The target was a GIY-YIG nuclease family protein from Cytophagales, and the sequence shown may be only one domain of it. The binder was an antibody Fv made of a heavy and a light variable domain, each numbered sequentially from its first residue.

Target sequence: MPCRVGITTDPAKRKSYWESQVIGLKNWKILASYNAKSKALEHEKRYAERYGCKLSLGGVDGKGSWSVYRFEYLRTKPEKKPKS

Starting design, heavy and light chains: VH: QVQLVQSGAEVKKPGSSVKVSCKASGGLSEDSIISWVRQAPGQGLEWMGWIMLFLGLTNYAQKFQGRVIITADESSNTAYMELNSLKSEDTAVYYCAKLNYRIDPSSSYSIPTPFDIWGQGTMVTVSS VL: DIVLTQTPLSLPVSLGDQASISCRSSQSLVNSSGLTTLHWYLQKPGQSPKLLIYKASNRASGVPDRFSGSGSGTDFTLKISRVEAEDLGVYFCSQNLFLPPFTFGAGTKLELK

Computed backbone of the complex, before any changes:
Amino acid sequence: MPCRVGITTDPAKRKSYWESQVIGLKNWKILASYNAKSKALEHEKRYAERYGCKLSLGGVDGKGSWSVYRFEYLRTKPEKKPKS
Amino acid sequence: QVQLVQSGAEVKKPGSSVKVSCKASGGLSEDSIISWVRQAPGQGLEWMGWIMLFLGLTNYAQKFQGRVIITADESSNTAYMELNSLKSEDTAVYYCAKLNYRIDPSSSYSIPTPFDIWGQGTMVTVSS
Amino acid sequence: DIVLTQTPLSLPVSLGDQASISCRSSQSLVNSSGLTTLHWYLQKPGQSPKLLIYKASNRASGVPDRFSGSGSGTDFTLKISRVEAEDLGVYFCSQNLFLPPFTFGAGTKLELK
Repeated sequence: MPCRVGITTDPAKRKSYWESQVIGLKNWKILASYNAKSKALEHEKRYAERYGCKLSLGGVDGKGSWSVYRFEYLRTKPEKKPKS
Repeated sequence: QVQLVQSGAEVKKPGSSVKVSCKASGGLSEDSIISWVRQAPGQGLEWMGWIMLFLGLTNYAQKFQGRVIITADESSNTAYMELNSLKSEDTAVYYCAKLNYRIDPSSSYSIPTPFDIWGQGTMVTVSS
Repeated sequence: DIVLTQTPLSLPVSLGDQASISCRSSQSLVNSSGLTTLHWYLQKPGQSPKLLIYKASNRASGVPDRFSGSGSGTDFTLKISRVEAEDLGVYFCSQNLFLPPFTFGAGTKLELK
């Protein structure tokens, strides 16, 4: 299954975002929490390289601790769906 | 169940290095972390650093940054801790211990476990 | 850094006594998921530490129910309702709010009078 990895300062809000963007989201996990964004970015990169997960672009300049998250999904929802 | 078995006791001279091994028997998962914790005689527990075995990602306590190197061999489920430039103050029992990122994989949010599996410890004595 | 302060450092008891050990954190140990990241270990003489209580109040597998943990936020307590000889040793509190650092209290030695 395809997977994504990303970082966030608000895991609950970020999970809700991805639930709205993908179909079949499962195995949402917080892999670690860091006090430094650079440590979270390193973890995200290593995870993506190891498991072939897509990086989650976005999420700039948050306050607080930085969580690294990952999830699996069936597919991304199209930006516009054809009407039947 | 996972078990952690460490290499045997070592006696070292000041200025030398030591490398302690920690072999996991049984299955490690992709979210397993191997940590190194030491205990000087009559003292408390001091965290040194960890490795995410399958990622090769490490983090070191600031006190040990520059002197400790933690590595892993994924094919043998073995982590290693090397401590350089040994001093008499480094005389301690060195433990490896395992934690996982998650307690419940079905949860919306996972939290790391406590150190639930510990190795037997490796005594390292540094004396002239 | 998160400092854990244990009191007392030494706790002399008679067998059958109730024992109480305190751990105070320099900051809240409730993580972003609302879960408490304070744990207790027992180290018996000549042995590795063993997990006793996790997430402040949950007994690890095989731990007798005479052990109980309580507390929230910054103040935590471990109680032993009736001390037995196999309970003697050093008790450590520990926190893993972030990955890293991990920190430990200095320990409380439970010993016979």

All structures here were modelled, and whether each mutation strengthened, weakened or left binding unchanged was likewise judged by computation, not measured. Whether any of these designs truly binds is unknown.

In the starting model, the heavy chain lay along a target helix while its third loop and the light chain met the neighboring strands. In the second heavy-chain loop, Leu55 rested on target Tyr47 and Arg50, and Leu57 on target Glu42 and His43. The backbones of heavy Phe54, Leu55 and Gly56 hydrogen-bonded to target Arg50 or Arg46. Heavy Glu30 hydrogen-bonded to target Tyr51, and heavy Glu74 formed a salt bridge with target Arg50. In the third heavy-chain loop, Tyr101 touched target Leu31, and Tyr109 sat against target Pro11 and Ile30. Light Phe98, Leu99 and Pro100 covered the target stretch from Ala32 to Asn35, with Phe98 also reaching Ser65.

The first mutant carried heavy L55F/Y101F. In the parent sequence, Leu55 lay against target Tyr47 and Arg50, and Tyr101 against target Leu31. The double mutant was inferior by the score, so the parent sequence was unchanged. Phe55 kept the backbone hydrogen bond to target Arg46 and spread over more of the helix, reaching Arg46 and Tyr51, while Phe101 shifted from Leu31 to Ala32. Wider contact evidently did not guarantee a better prediction, and the two mutations cannot be judged separately.

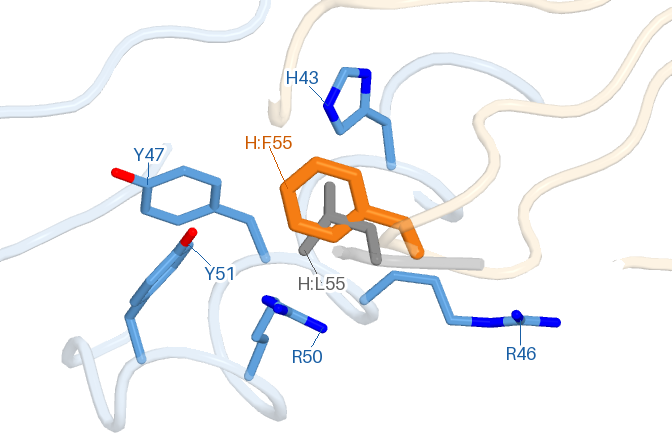
Close-up of heavy L55F, with the old side chain in gray, the new one in orange and target residues, including Arg46, Tyr47, Arg50 and Tyr51, in blue. Only one of the repeated predictions is pictured each time, with dashes for its possible hydrogen bonds; a bond that most other predictions lack is treated as absent in the text.

The second mutant was heavy L99M, in the third heavy-chain loop, where Leu99 had no lasting contact with the target. The mutation is predicted to be harmless, and the parent sequence stood. Met99 made no steady contact either. Exchanging one nonpolar side chain for another away from the target probably altered little that matters to binding.

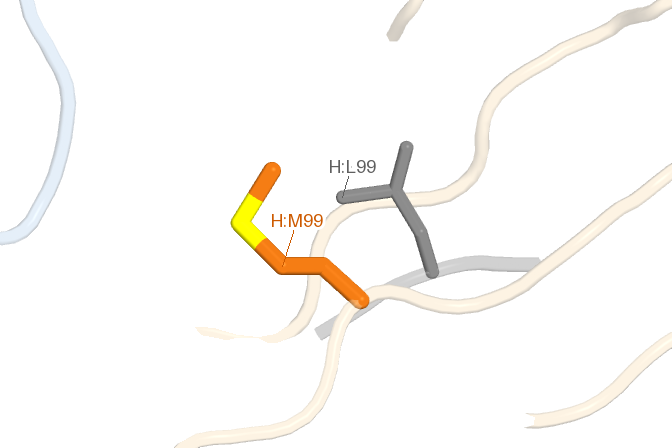
Close-up of heavy L99M, where no target residue is close enough to be drawn.

Heavy S110M changed a small polar residue in the third heavy-chain loop that only grazed target Lys29 and Ile30. By the score, mutant and parent were about equal, and the parent sequence was retained. Met110 settled more fully against Lys29 and Ile30, and its backbone hydrogen-bonded with that of Ile30. The added nonpolar contact may have been offset by a cost that the contacts do not reveal.

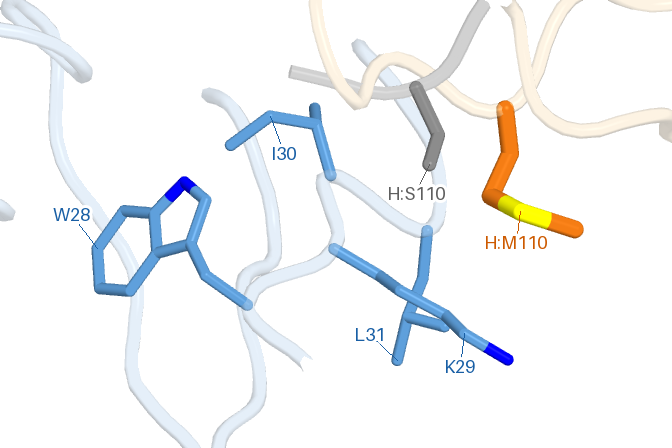
Close-up of heavy S110M beside target residues Trp28, Lys29, Ile30 and Leu31.

Heavy L57I replaced a leucine that rested on target Glu42 and His43. This mutation is expected to hurt, and it was not carried forward. Ile57 held on to His43 but exchanged Glu42 for Arg46. Because both side chains are nonpolar and equal in size, the likeliest reason is shape: isoleucine branches closer to the backbone and may have fitted this spot less well.

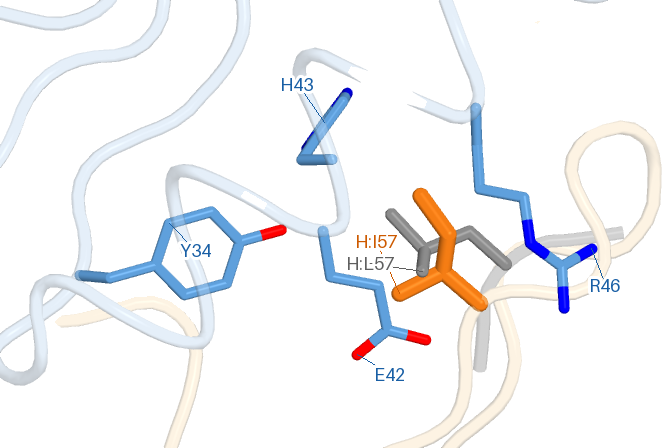
Close-up of heavy L57I near target residues Tyr34, Glu42, His43 and Arg46.

The next mutant combined heavy G56Y/S110T. Gly56 offered its backbone to target Arg46, while Ser110 made only light contact with target Lys29 and Ile30. Together the mutations are predicted to be harmless, and the parent sequence stayed in place. Tyr56 preserved the backbone hydrogen bond, as a contact independent of the side chain can. Thr110 rested on Ile30 and hydrogen-bonded to its backbone through the side chain. Individual effects could still have cancelled each other.

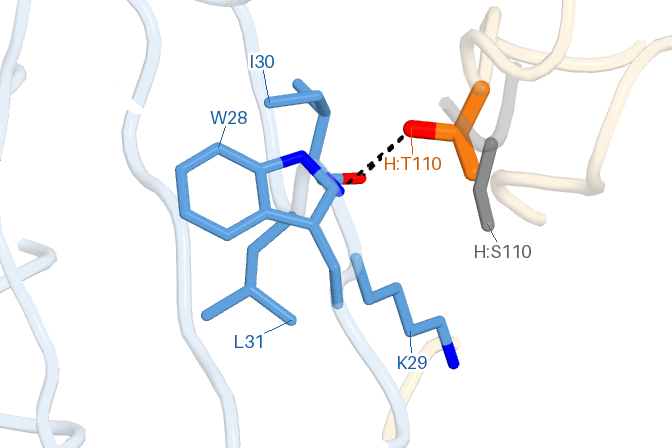
Close-up of heavy S110T with target residues Trp28, Lys29, Ile30 and Leu31.

Heavy E30H/G56I altered the first and second heavy-chain loops. Glu30 hydrogen-bonded to target Tyr51 and lay against it; Gly56 again contributed its backbone bond to target Arg46. The pair is predicted to be harmful and was set aside. His30 only skimmed Tyr51, Ile56 kept the backbone bond, and light Leu99 lost its contact with target Ala32. Loss of the Glu30 hydrogen bond is a plausible contributor, but Ile56 may have contributed too.

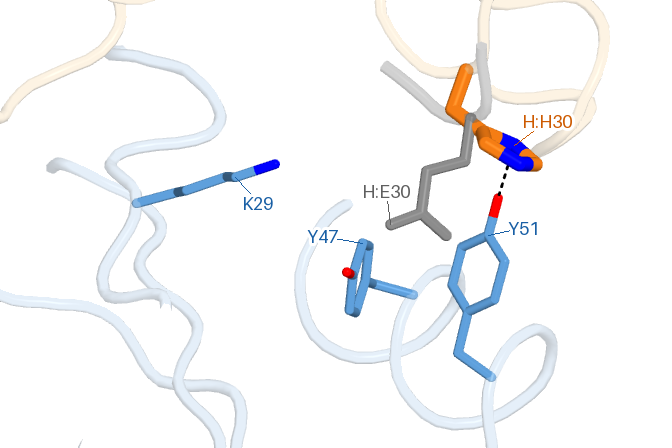
Close-up of heavy E30H with target residues Lys29, Tyr47 and Tyr51.

In the heavy L53P mutant, the altered residue sat in the second heavy-chain loop, where Leu53 had no steady contact with the target. The mutant was superior by the score, and L53P entered the parent sequence. Pro53 did not touch the target either, but heavy Asp31 now formed a salt bridge with target Lys29. Proline restricts the backbone, so an indirect effect on the loops is possible; the contacts alone do not establish it.

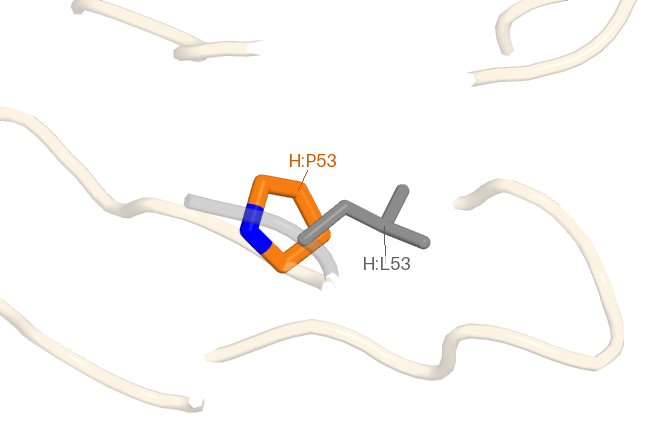
Close-up of heavy L53P, where no target residue is close enough to be drawn.

Heavy Y101L was then paired with light P101D. Heavy Tyr101 lay on target Leu31 and Ala32 and hydrogen-bonded to the backbone of Leu31, whereas light Pro101 had no steady target contact. This double mutant is expected to help, and both mutations joined the parent sequence. Leu101 rested on Ala32 alone, and light Asp101 remained without contact. Light Leu99 moved from Ala32 to Tyr34 and gained a backbone hydrogen bond with Asn35, while heavy Tyr109 left Ile30. A compact nonpolar residue may suit Ala32, but the benefit cannot be assigned to either mutation.

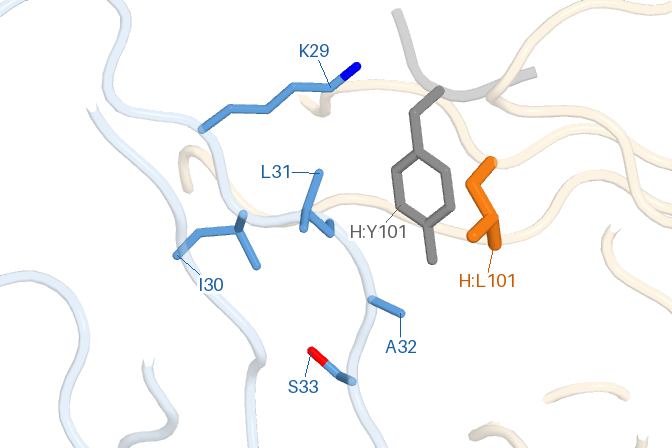
Close-up of heavy Y101L among target residues Lys29, Ile30, Leu31, Ala32 and Ser33.

Heavy D31L replaced the aspartate that formed the salt bridge with target Lys29. The mutant was inferior by the score, leaving the parent sequence as it was. Leu31 found no steady contact, although heavy Asn59 now touched target Lys39. The simplest inference is that a nonpolar side chain could not replace the attraction between opposite charges.

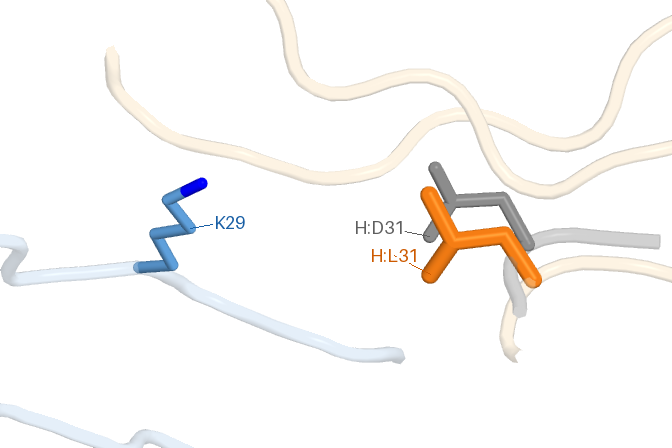
Close-up of heavy D31L with target residue Lys29.

Heavy E30F returned to the glutamate hydrogen-bonded to target Tyr51, this time as a single mutation. It is predicted to be harmful and was dropped. Phe30 made only glancing contact with Tyr51, and light Pro100 drew away from target Tyr34. Phenylalanine cannot make the side-chain hydrogen bond, which probably explains at least part of the loss.

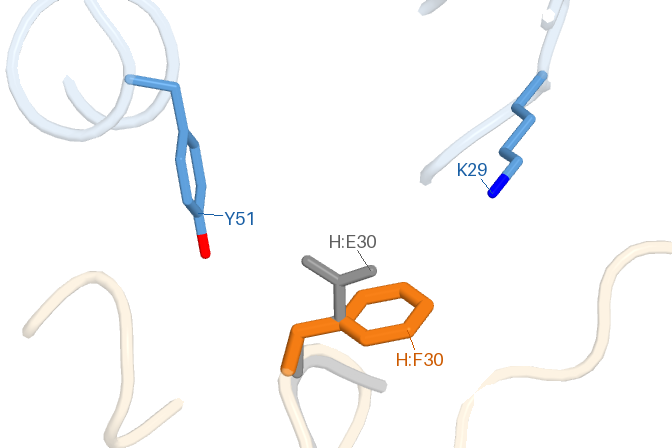
Close-up of heavy E30F with target residues Lys29 and Tyr51.

Heavy L57K placed a positive charge where Leu57 had rested on target Glu42 and His43. The mutation is expected to hurt badly, and the parent sequence was kept. The model no longer gave a reliable placement, so no new contacts can be described. Lysine brought charge in place of a nonpolar surface, close to the target's own Lys39 and Arg46, and repulsion may have contributed.

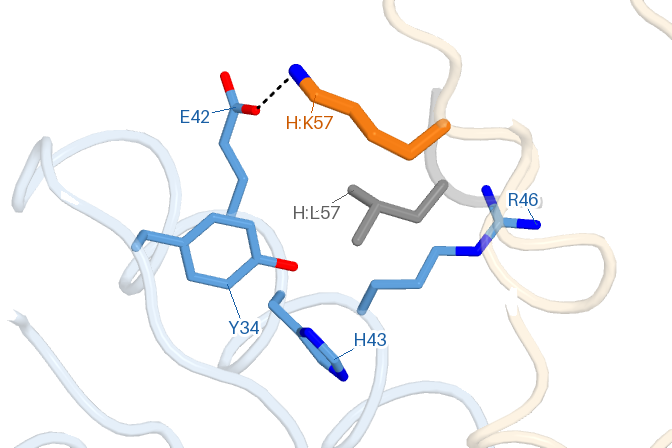
Close-up of heavy L57K near target residues Tyr34, Glu42, His43 and Arg46.

Heavy L101R changed the leucine resting on target Ala32. By the score this mutant was far inferior, and it went no further. Arg101 hydrogen-bonded to the backbones of target Ile30 and Leu31 and lay against Leu31, but the contact with Ala32 was gone. A long, charged side chain was probably a poor substitute for a compact nonpolar one here, even with new hydrogen bonds.

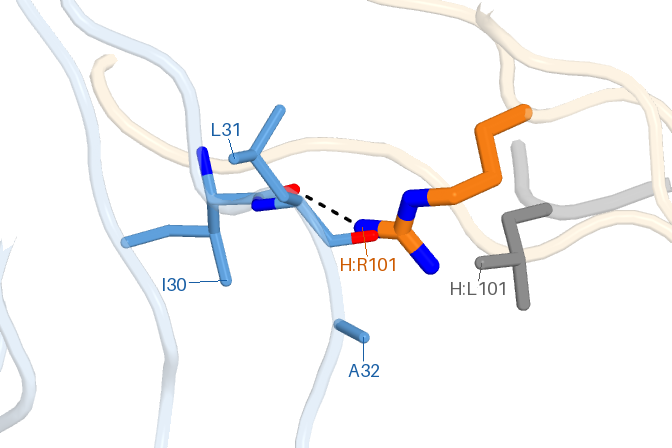
Close-up of heavy L101R with target residues Ile30, Leu31 and Ala32.

Heavy L55D affected a leucine lying against target His43, Tyr47 and Arg50, with its backbone bonded to Arg46. The mutation is predicted to be harmful, so Leu55 remained. Asp55 hydrogen-bonded to His43 and still touched Tyr47, but lost Arg50 and the backbone bond to Arg46. Heavy Glu30 also lost its hydrogen bond to Tyr51. The shorter, charged side chain likely gave up useful nonpolar contact.

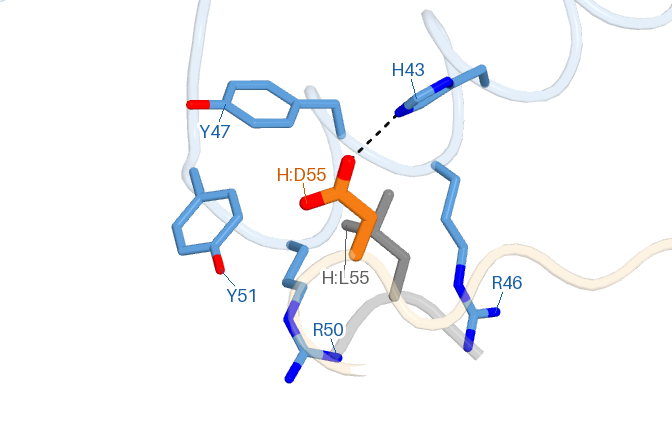
Close-up of heavy L55D with target residues His43, Arg46, Tyr47, Arg50 and Tyr51.

Heavy S110Y replaced a serine that, in the current parent, sat against target Ile30 and Ala32 and hydrogen-bonded to the backbone of Leu31. The mutant was inferior by the score and was not adopted. Tyr110 lay on Lys29 and Leu31 and formed a backbone hydrogen bond with Ile30, while heavy Leu55 lost Tyr47. The large aromatic ring may have been too bulky for this position.

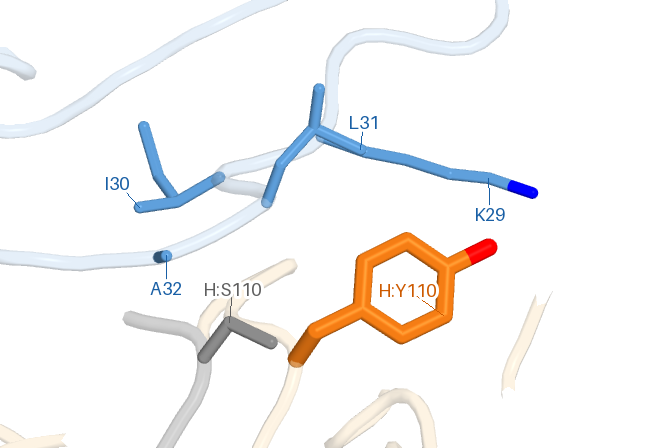
Close-up of heavy S110Y with target residues Lys29, Ile30, Leu31 and Ala32.

Light F98L replaced an aromatic residue in the third light-chain loop that rested on target Ser33, Tyr34 and Ser65. This mutation is predicted to be helpful and was taken into the parent sequence. Leu98 kept all three contacts and added Asn35. Elsewhere, heavy Arg102 hydrogen-bonded to the backbone of Ile30, though heavy Tyr109 lost Pro11 and light Pro100 lost Tyr34. The smaller nonpolar side chain probably fitted this surface better.

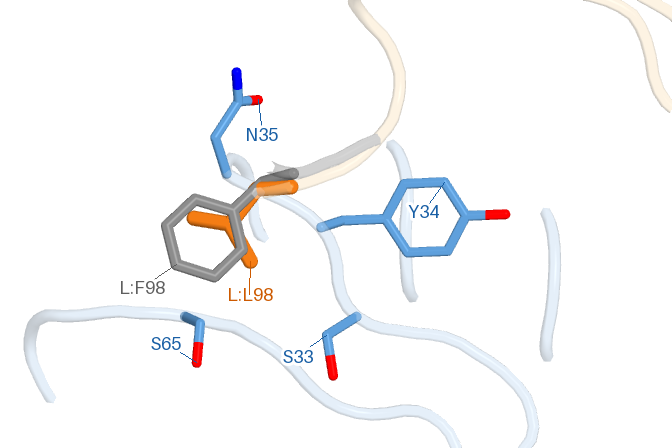
Close-up of light F98L with target residues Ser33, Tyr34, Asn35 and Ser65.

The best design therefore combined heavy L53P/Y101L with light F98L/P101D, and was far superior to the starting design by the score.

Final design, heavy and light chains: VH: QVQLVQSGAEVKKPGSSVKVSCKASGGLSEDSIISWVRQAPGQGLEWMGWIMPFLGLTNYAQKFQGRVIITADESSNTAYMELNSLKSEDTAVYYCAKLNLRIDPSSSYSIPTPFDIWGQGTMVTVSS VL: DIVLTQTPLSLPVSLGDQASISCRSSQSLVNSSGLTTLHWYLQKPGQSPKLLIYKASNRASGVPDRFSGSGSGTDFTLKISRVEAEDLGVYFCSQNLLLPDFTFGAGTKLELK

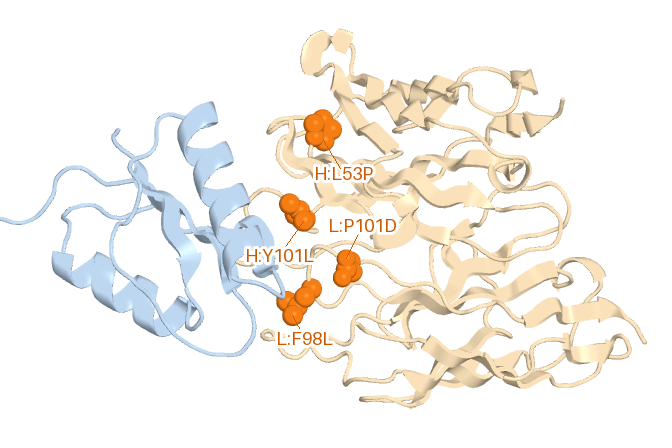
The whole final complex, with the target in pale blue, the binder in pale orange and the side chains that differ from the start as orange spheres.

Taken together, the predictions favored a binder that matched two kinds of target surface. Along the helix, heavy positions 55 and 57 favored leucine. Aspartate at 55 and isoleucine or lysine at 57 were all predicted to be harmful, lysine severely so; phenylalanine at 55 failed only alongside Y101F. Heavy Glu30 was favored for its hydrogen bond to Tyr51: phenylalanine was harmful there, as was histidine in company with G56I. Heavy Asp31 was favored over leucine near Lys29, although its salt bridge was not among the main contacts of the final model.

Against the strands, light position 98 favored leucine over phenylalanine. Heavy position 101 suited leucine in the presence of light Asp101, while arginine was strongly disfavored. Heavy position 110 favored a modest side chain: serine served well, methionine was harmless, threonine was harmless alongside G56Y, and tyrosine was harmful. Proline at heavy position 53 was favored without touching the target. The predictions thus advise against placing positive charge at heavy positions 57 and 101, or giving up the acidic residues at 30 and 31, and they show that additional contacts alone do not make a better design.